Design review of a minibinder against a Burkholderiaceae immunity protein

The target was immunity protein 50 of a polymorphic toxin system from Burkholderiaceae, or possibly one domain of it.

Target sequence: MNDLKAFNQFHDWYLDTIHVTKESETLMLCLYLQERRASVLFVGINRCAVQDFSLQNIVYRIEVLTHGTSHYEKAQQILAKTQRWADNQPGNIARLFSTCGAEIVVEFDSIEIALE

Starting minibinder, 65 residues: NTQKVTFIFKAEEDTLVRIYFARVGSDEILESEPAKPVNGKATVEVTLESSADEYYIFRIEIVKL

A model of the two together, with the target as the first chain:
């Protein structure tokens, strides 16, 4: 278990921004840990769901989910309750799983990351 | 099944960017080819394989030249 956390880029980082933009079809997450800042921009989003966003959101992991897995199917069930922007589905799903606070599921085409 | 995921990293021109994926559910570690930024952005395309009860997490490495 602990070995897998070494591959978890944003483990224990805080999330303080969720910004959805319809015109650019993006979901931006802004993360911080002490003086460090990062942004994760999901591009080409079609559906997303956010639950339990609060003043303290601590990331446990960001999962990239693949077709044919139970994790992907569970994420699709969550997204099935949401509205689509388009009739197609990009096929990539990410899930932000938290220690506390926000839980996020998003369908996307690509992901842009800035470590500042 | 396989999926292609495109990652774009904002990074300075004098760096190399690599991404590592750990496939949770196995001991497999995937390492991308290093990417050199062009106009401040490095693009990495990763092919991920589907299997039951597994997902990928990642770590980013940026090395200054």
């Amino acid at each position: 278990m602990n070995d897998l956390k070494a591959f978890n880029q944003f483990h224990d980082w805080y999330l303080d921004t969720i910004h959805v933009t319809k015109e650019s079809e993006t979901l931006m997450l802004c993360l911080y840990l002490q003086e460090r800042r990062a942004s994760v921009l999901f591009v080409g989003i079609n559906r997303c769901a956010v639950q339990d966003f609060s003043l303290q959101n601590i990331v446990y992991r960001i999962e990239v989910l693949t077709h044919g897995t139970s994790h992907y199917e569970k994420a699709q069930q969550i997204l099935a309750k949401t509205q689509r922007w388009a009739d197609n589905q990009p096929g990539n799903i990410a899930r932000l799983f938290s220690t506390c606070g926000a839980e996020i599921v998003v369908e996307f085409d690509s992901i842009e990351i800035a470590l500042e | 099944n396989t999926q292609k995921v495109t990652f774009i990293f904002k990074a300075e021109e004098d760096t190399l960017v690599r991404i590592y994926f750990a496939r949770v559910g196995s001991d497999e570690i995937l390492e991308s080819e290093p990417a050199k930024p062009v106009n401040g952005k490095a693009t990495v395309e990763v092919t991920l394989e589907s299997s039951a009860d597994e997902y990928y997490i990642f770590r980013i490495e940026i090395v200054k030249l």

The site comprised two target strands, R61 to L65 and F108 to L115, the loop and helix from T66 to H71, and a stretch around F7 and Q9. Binder strand 1 paired with the backbone of target I111 and I113, while strand 5 paired with target V64, F7 and Q9. The structures were modeled rather than measured, so every effect on binding is a prediction too.

Each step edited the current lead, the best design up to that point, beginning with the starting sequence.

Step 1. Y20F and Y55E were made together. Binder Y20, in strand 2, rested on target F7, while loop residue Y55 hydrogen-bonded to target R61 and lay against R61, E63, L65 and H71. In this variant, the predicted interaction was weakened, and neither edit was kept. F20 retained its contact. E55 traded R61 for a hydrogen bond to H71 and sat near the negative charge of E63. Repulsion was a plausible cause, although the edits were not separated.

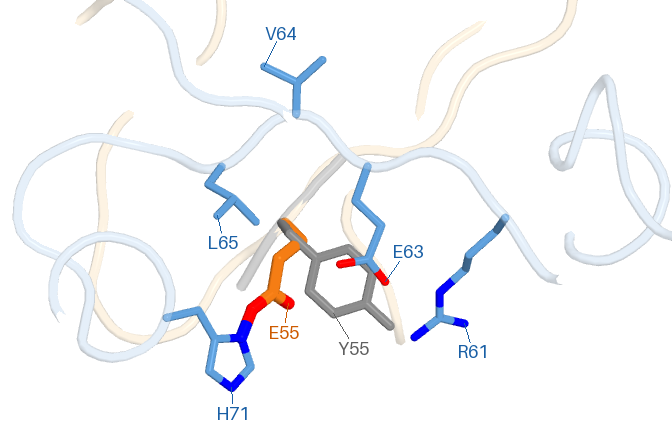
Y55E near target R61, E63, L65 and H71, with the old side chain gray, the new one orange and target residues blue. Each close-up shows one of several predicted models, with close polar atoms joined by dashes; some don't hold up in repeat predictions, and the text doesn't count them.

Step 2. E49Q removed a charge from binder strand 4, where the glutamate only grazed target T66. Against the current lead, predicted binding was equivalent, and the edit was set aside. The glutamine was just as peripheral, which suggested that this charge mattered little.

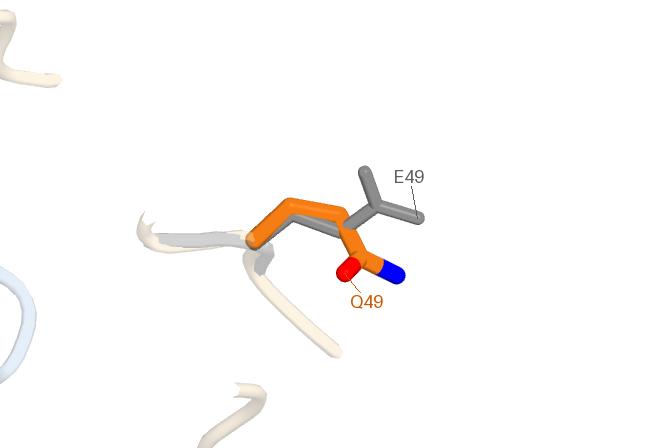
E49Q, with no target residue near enough to be drawn.

Step 3. F7L replaced a binder strand 1 ring that lay against target I111 and I113. After the edit, the binder was predicted to hold the target far more loosely than the current lead, which stayed in place. The variant could not be positioned reliably, so its contacts were unknown. Leucine may have been too small to cover this hydrophobic surface.

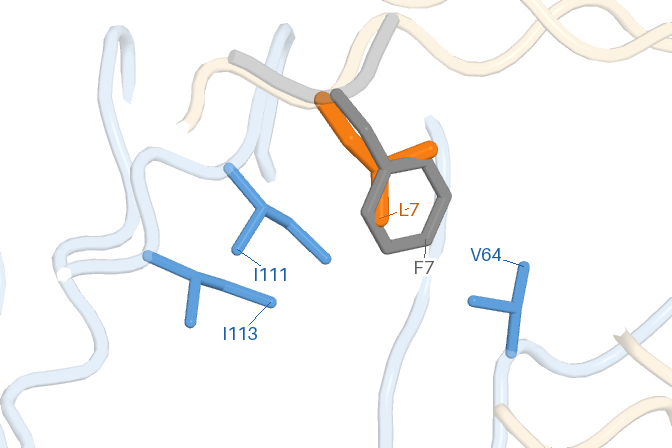
Binder F7L beside target V64, I111 and I113.

Step 4. I60V shortened a binder strand 5 residue that touched target Q9, I113 and L115 and made a backbone hydrogen bond to Q9. In this variant, the modeled interaction was preserved, and the lead was unchanged. Valine lost I113 but kept the other contacts, so the extra methyl group appeared dispensable.

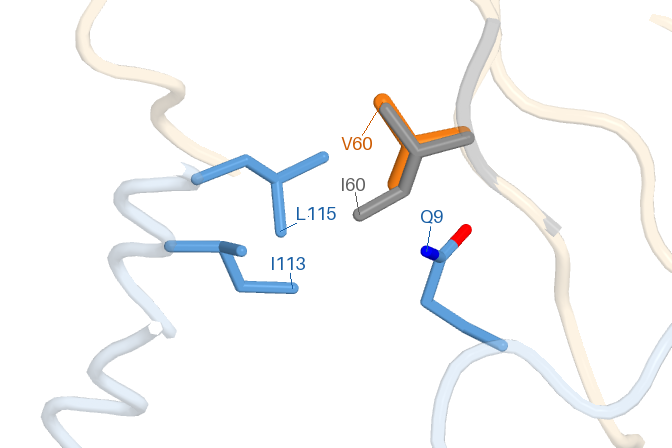
I60V with target Q9, I113 and L115.

Step 5. Q3T was paired with E54G. Binder Q3, in strand 1, contacted target T66 and H67 and hydrogen-bonded to N92 and the backbone of L65 and H67. Loop residue E54 only brushed target T66, T69 and H71. Compared with the current lead, predicted binding was stronger, and both edits were carried forward. T3 retained the T66 contact and H67 backbone bond, while G54 remained marginal. Binder K4 gained a backbone hydrogen bond to target N92, and binder R59 reached target A6. Threonine's preference for strands or glycine's freedom in a loop could have helped, but this step could not distinguish them.

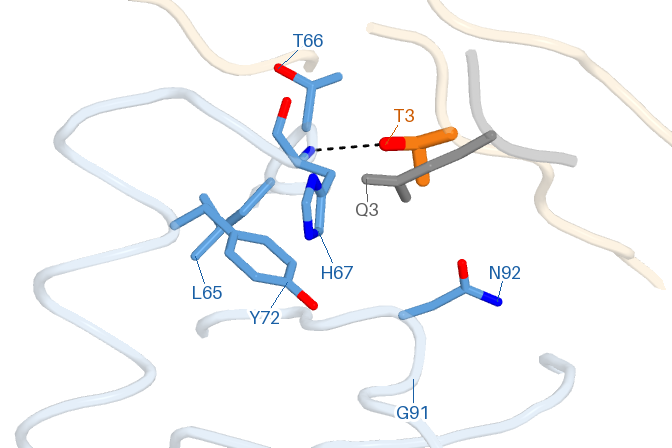
Q3T among target L65, T66, H67 and N92.

Step 6. V5S put a hydroxyl where binder strand 1 leaned on target F108. Afterward, the binder was expected to hold on about as tightly as the current lead, and valine stayed. Serine hydrogen-bonded to target N92 in place of binder K4, and binder E49 gained a backbone bond to target T66. Binder F7 lost target I113, and binder L48 lost target V64. The new polar contacts may have offset the lost packing.

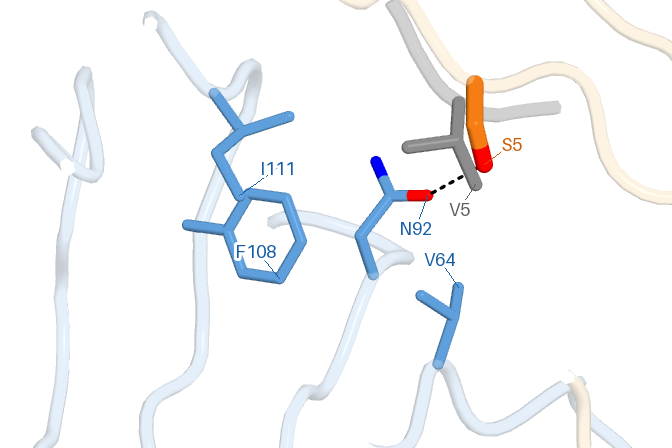
V5S near target V64, N92, F108 and I111.

Step 7. K10D and I29E introduced two acids. Binder K10, in strand 1, paired with the backbone of target I113 and touched A114, while I29, in strand 3, lay on target F7. In this variant, the predicted interaction was greatly weakened, and both edits were dropped. No dependable bound arrangement emerged. Aspartate tends to suit strands poorly, and glutamate is a poor partner for an aromatic face, so either could have been responsible.

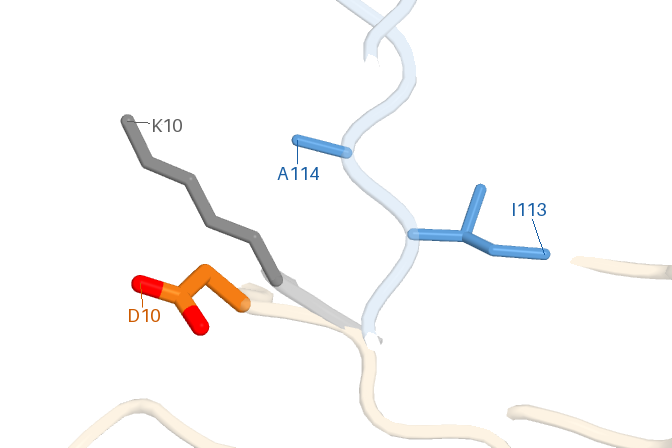
K10D beside target I113 and A114, with the variant laid onto the earlier design's pose.

Step 8. I8F enlarged a binder strand 1 residue that paired with the backbone of target I111 and I113 and rested on E112. Relative to the current lead, computed binding was equivalent, so isoleucine remained. Phenylalanine kept those contacts and reached target S110, which binder T6 ceased to touch. One contact seemed simply to replace another.

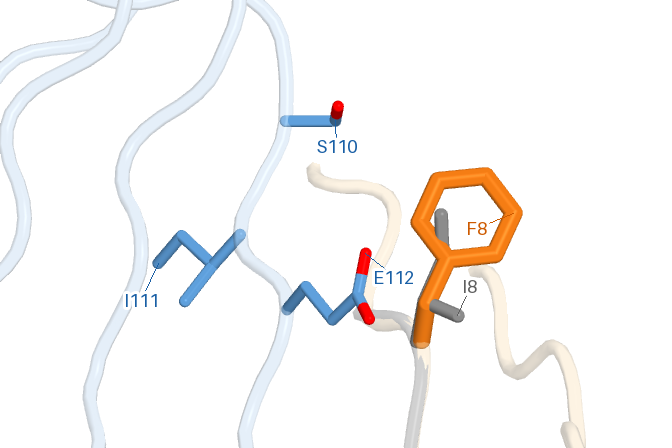
I8F alongside target S110, I111 and E112.

Step 9. Y56Q changed a binder strand 5 tyrosine that paired with the backbone of target V64 and lay against T66. After this edit, the modeled hold was far looser than that of the current lead, and tyrosine was retained. Glutamine lost both contacts and hydrogen-bonded to target N8 instead. Binder V24 gained target R61 and E63, and binder S51 bonded to target T66, but binder Y20 and A22 came off target F7, and binder F7 left target I113. Such scattered changes suggested that the ring helped seat the whole binder.

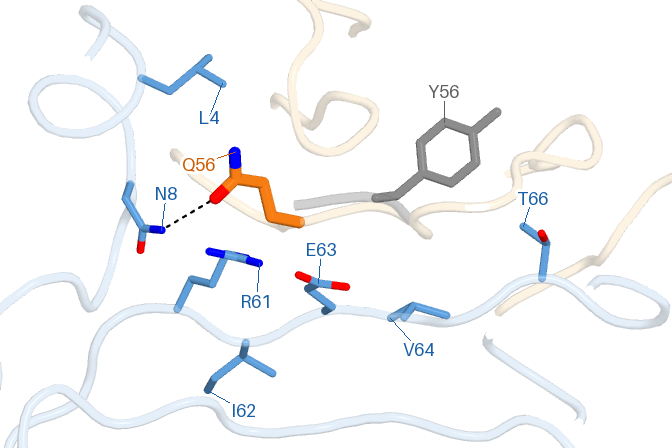
Y56Q with target N8, R61, E63, V64 and T66.

Step 10. Y55G removed the binder loop side chain that hydrogen-bonded to target R61 and also contacted E63, L65 and H71. In the Y55G variant, the predicted interaction was strengthened, and it became the current lead. Glycine made little contact itself, but binder V24 settled against target R61 and E63, and binder D53 against target S70. Less bulk and a freer backbone may have eased the fit without the charge that Y55E brought. The V24 contacts alone were no guarantee, having also appeared with Y56Q.

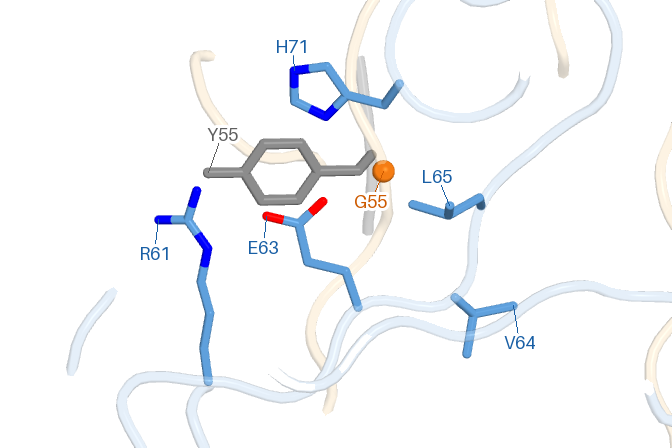
Y55G beside target R61, E63, L65 and H71.

Step 11. G54S added a small side chain where the binder loop skimmed target T66, T69 and H71. Against the current lead, predicted binding was weaker, and glycine stayed. Serine touched H71, binder V5 reached target V64, and binder G55 gained a backbone bond to target E63. However, binder D53 exchanged its packing and hydrogen bonds at target S70 for a bond through its own backbone. The loop may have needed glycine's flexibility to place D53 well.

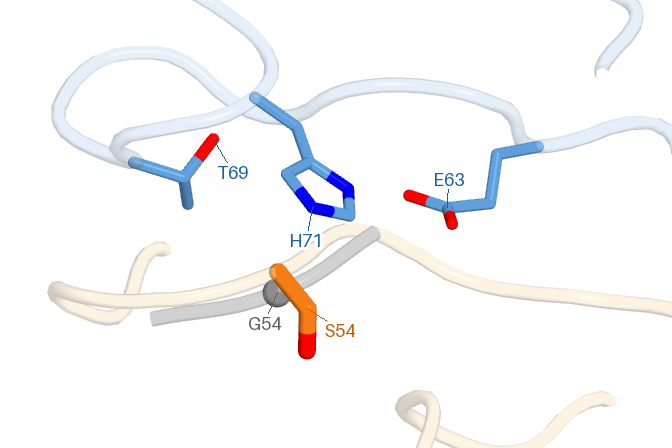
G54S near target E63, T69 and H71.

Step 12. F9I replaced a binder strand 1 ring that rested on target I113. After F9I, the binder was predicted to hold on more tightly than the current lead, and the edit was adopted. Isoleucine scarcely reached I113, but binder F7 gained target V64. Binder L48 lost target T66, and binder D53 lost some contact with target S70. A smaller, strand-favoring residue may have let the nearby F7 ring settle better, although the contacts explained this only partly.

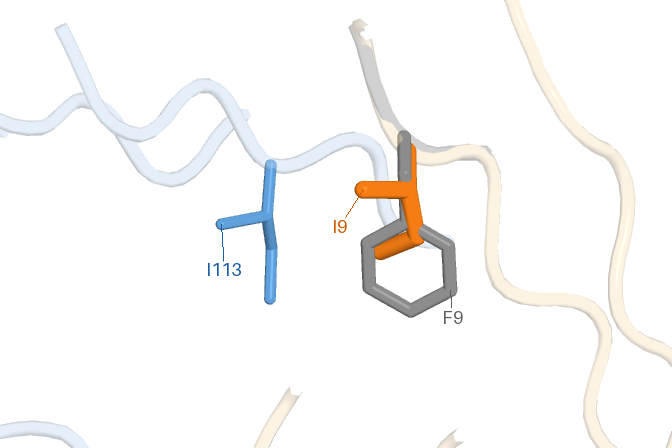
F9I next to target I113.

Step 13. D27H altered a binder loop residue in glancing contact with target N2. In this variant, the computed interaction was preserved, and the edit was not taken forward. Histidine also stayed at the fringe, which probably explained the tolerance. Binder L48 regained target T66 and binder D53 regained its bond to the target S70 backbone, without evident benefit.

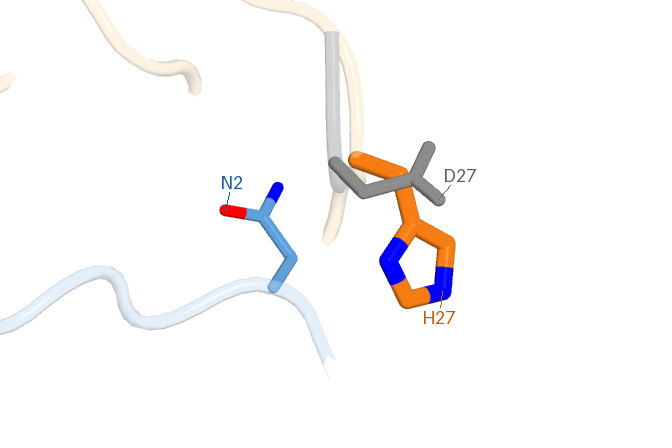
D27H next to target N2.

Step 14. F7L was combined with D53S. Binder F7 by then contacted target V64, I111 and I113, while loop residue D53 hydrogen-bonded to target S70 and, through its backbone, to H71. Compared with the current lead, predicted binding was weaker, and neither edit was kept. Leucine hardly reached the isoleucines, serine lost the loop's hydrogen bonds, and binder F58 lost its backbone pairing with target F7. Either edit could have contributed.

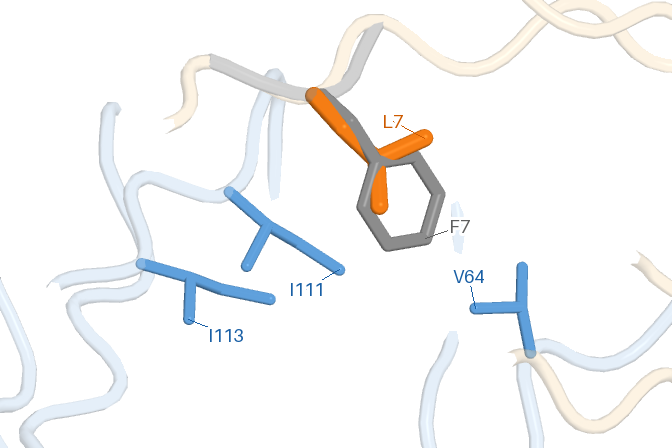
Binder F7L with target V64, I111 and I113.

Step 15. I57W placed a large ring in binder strand 5, where isoleucine fitted among target L4, F7, N8 and R61. After the edit, the binder was expected to grip more loosely than the current lead, so isoleucine stayed. Tryptophan kept target F7 and R61 but lost L4 and N8, and binder F7 came away from target V64. The space appeared to suit a compact, branched side chain.

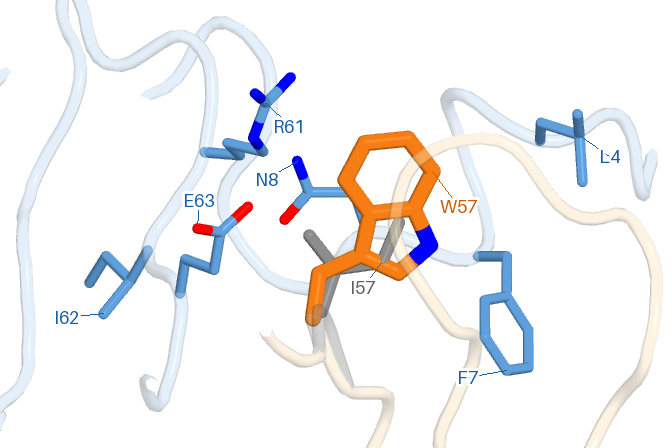
I57W among target L4, F7, N8 and R61.

Step 16. D53N neutralized the binder loop residue that hydrogen-bonded to target S70 and H71. In the D53N variant, the modeled interaction was weakened, and aspartate was retained. Asparagine kept neither bond, and binder F58 again lost its backbone pairing with target F7, as in the variant carrying D53S. Since the size was nearly unchanged, the carboxylate itself probably mattered, perhaps as the stronger hydrogen bond acceptor.

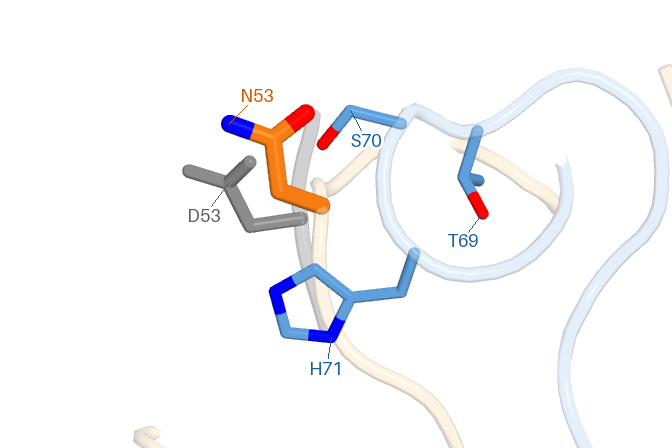
D53N beside target T69, S70 and H71.

Step 17. F7A reduced the binder ring lying on target V64, I111 and I113 to a methyl group. Relative to the current lead, predicted binding was weaker, and the edit was dropped. Alanine only brushed I111, and binder K4, V5 and T6 lost target N92, F108 and S110, respectively. New contacts from binder F21 to target V64 and binder L48 to target T66 did not compensate. As with leucine, a smaller side chain seemed unable to anchor strand 1 as well.

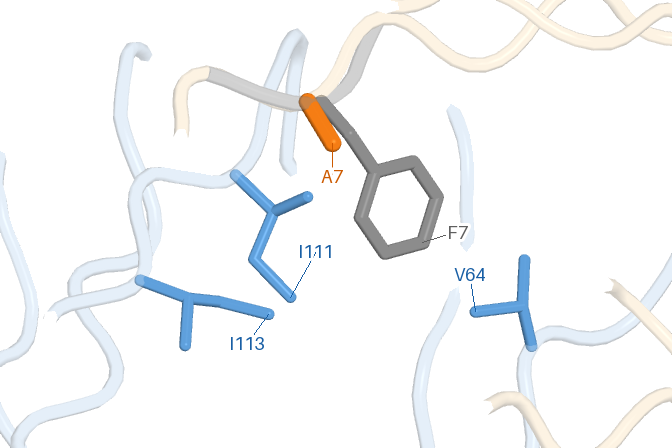
Binder F7A near target V64, I111 and I113.

Step 18. T3Q restored the starting glutamine, together with R59Q in strand 5. Binder T3 touched target T66 and bonded to the H67 backbone, while binder R59 lay on target F7 and bonded to the A6 backbone. After both edits, the predicted hold was about as tight as that of the current lead, which was kept. Q3 recovered its bonds to target L65 and N92, and Q59 exchanged target A6 for Q9. Gains elsewhere, including binder L48 on target T66, came with losses, including binder A22 on target F7. The edits may each have been neutral or may have canceled out.

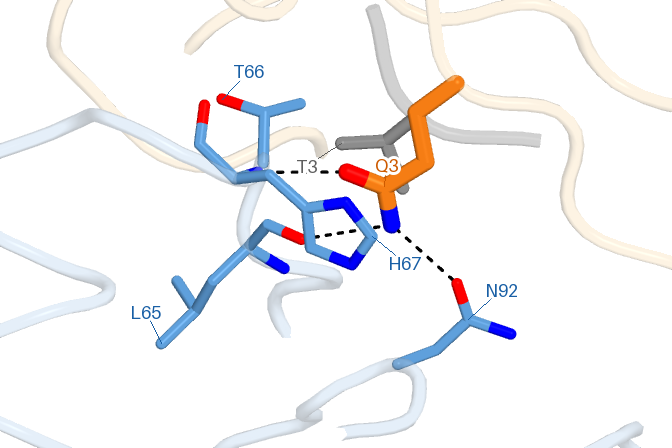
T3Q with target L65, T66, H67 and N92.

Step 19. I8T put a polar side chain where binder strand 1 paired with target I111 and I113 and touched E112. In this variant, the predicted interaction was preserved, and the lead stood. Threonine kept all those contacts. Binder T6 lost target S110 and binder F7 lost target V64, while binder D53 gained a bond to the target S70 backbone. Together with I8F, this suggested that position 8 contributed mainly through its backbone.

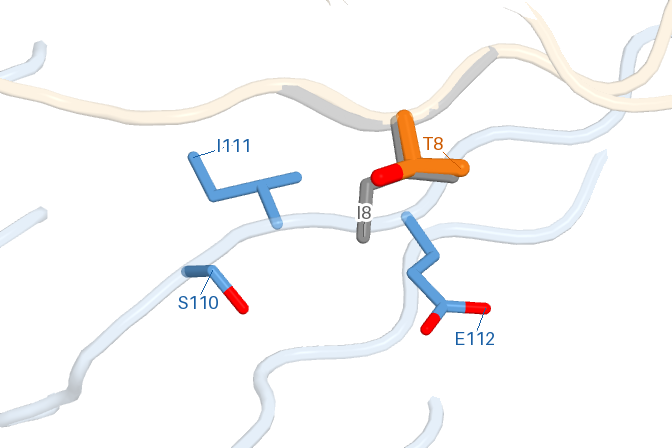
I8T alongside target S110, I111 and E112.

The best design overall was the step 12 variant, carrying Q3T, F9I, E54G and Y55G. It was predicted to bind far better than the start, and its interface was modeled with confidence.

Final sequence: NTTKVTFIIKAEEDTLVRIYFARVGSDEILESEPAKPVNGKATVEVTLESSADGGYIFRIEIVKL

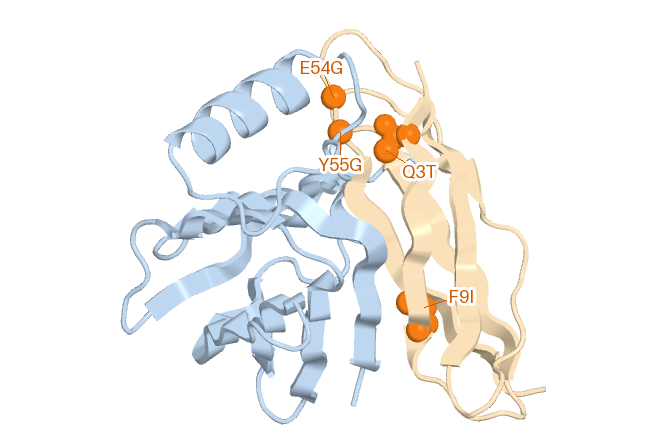
The whole final complex, with the target pale blue, the binder pale orange and side chains that differ from the start as orange spheres.

The predictions favored a binder that paired strands 1 and 5 with the target backbone and supported them with hydrophobic side chains. Binder position 7 did best as phenylalanine over target V64, I111 and I113, position 56 as tyrosine against target T66, and position 57 as a compact isoleucine beside target F7 and R61. Isoleucine was also preferred to phenylalanine at binder position 9. Binder F58 lay across target F10, I62, V64 and I113, while binder Y20, A22 and I29 covered target F7, although none of these binder residues was edited alone.

In the binder loop facing target S70 and H71, the predictions favored aspartate at 53 followed by glycines at 54 and 55. Threonine at binder position 3 fitted, but its own contribution remained unresolved. Binder positions 5, 8, 27, 49 and 60 tolerated the substitutions tried.

The binder changes to avoid, on these predictions, were shrinking F7, exchanging the Y56 ring for an amide, enlarging I57 to tryptophan, neutralizing D53 and adding a side chain at 54. Acids at binder positions 10, 29 and 55 were also suspect, the last lying near target E63, though each was tried only alongside another edit.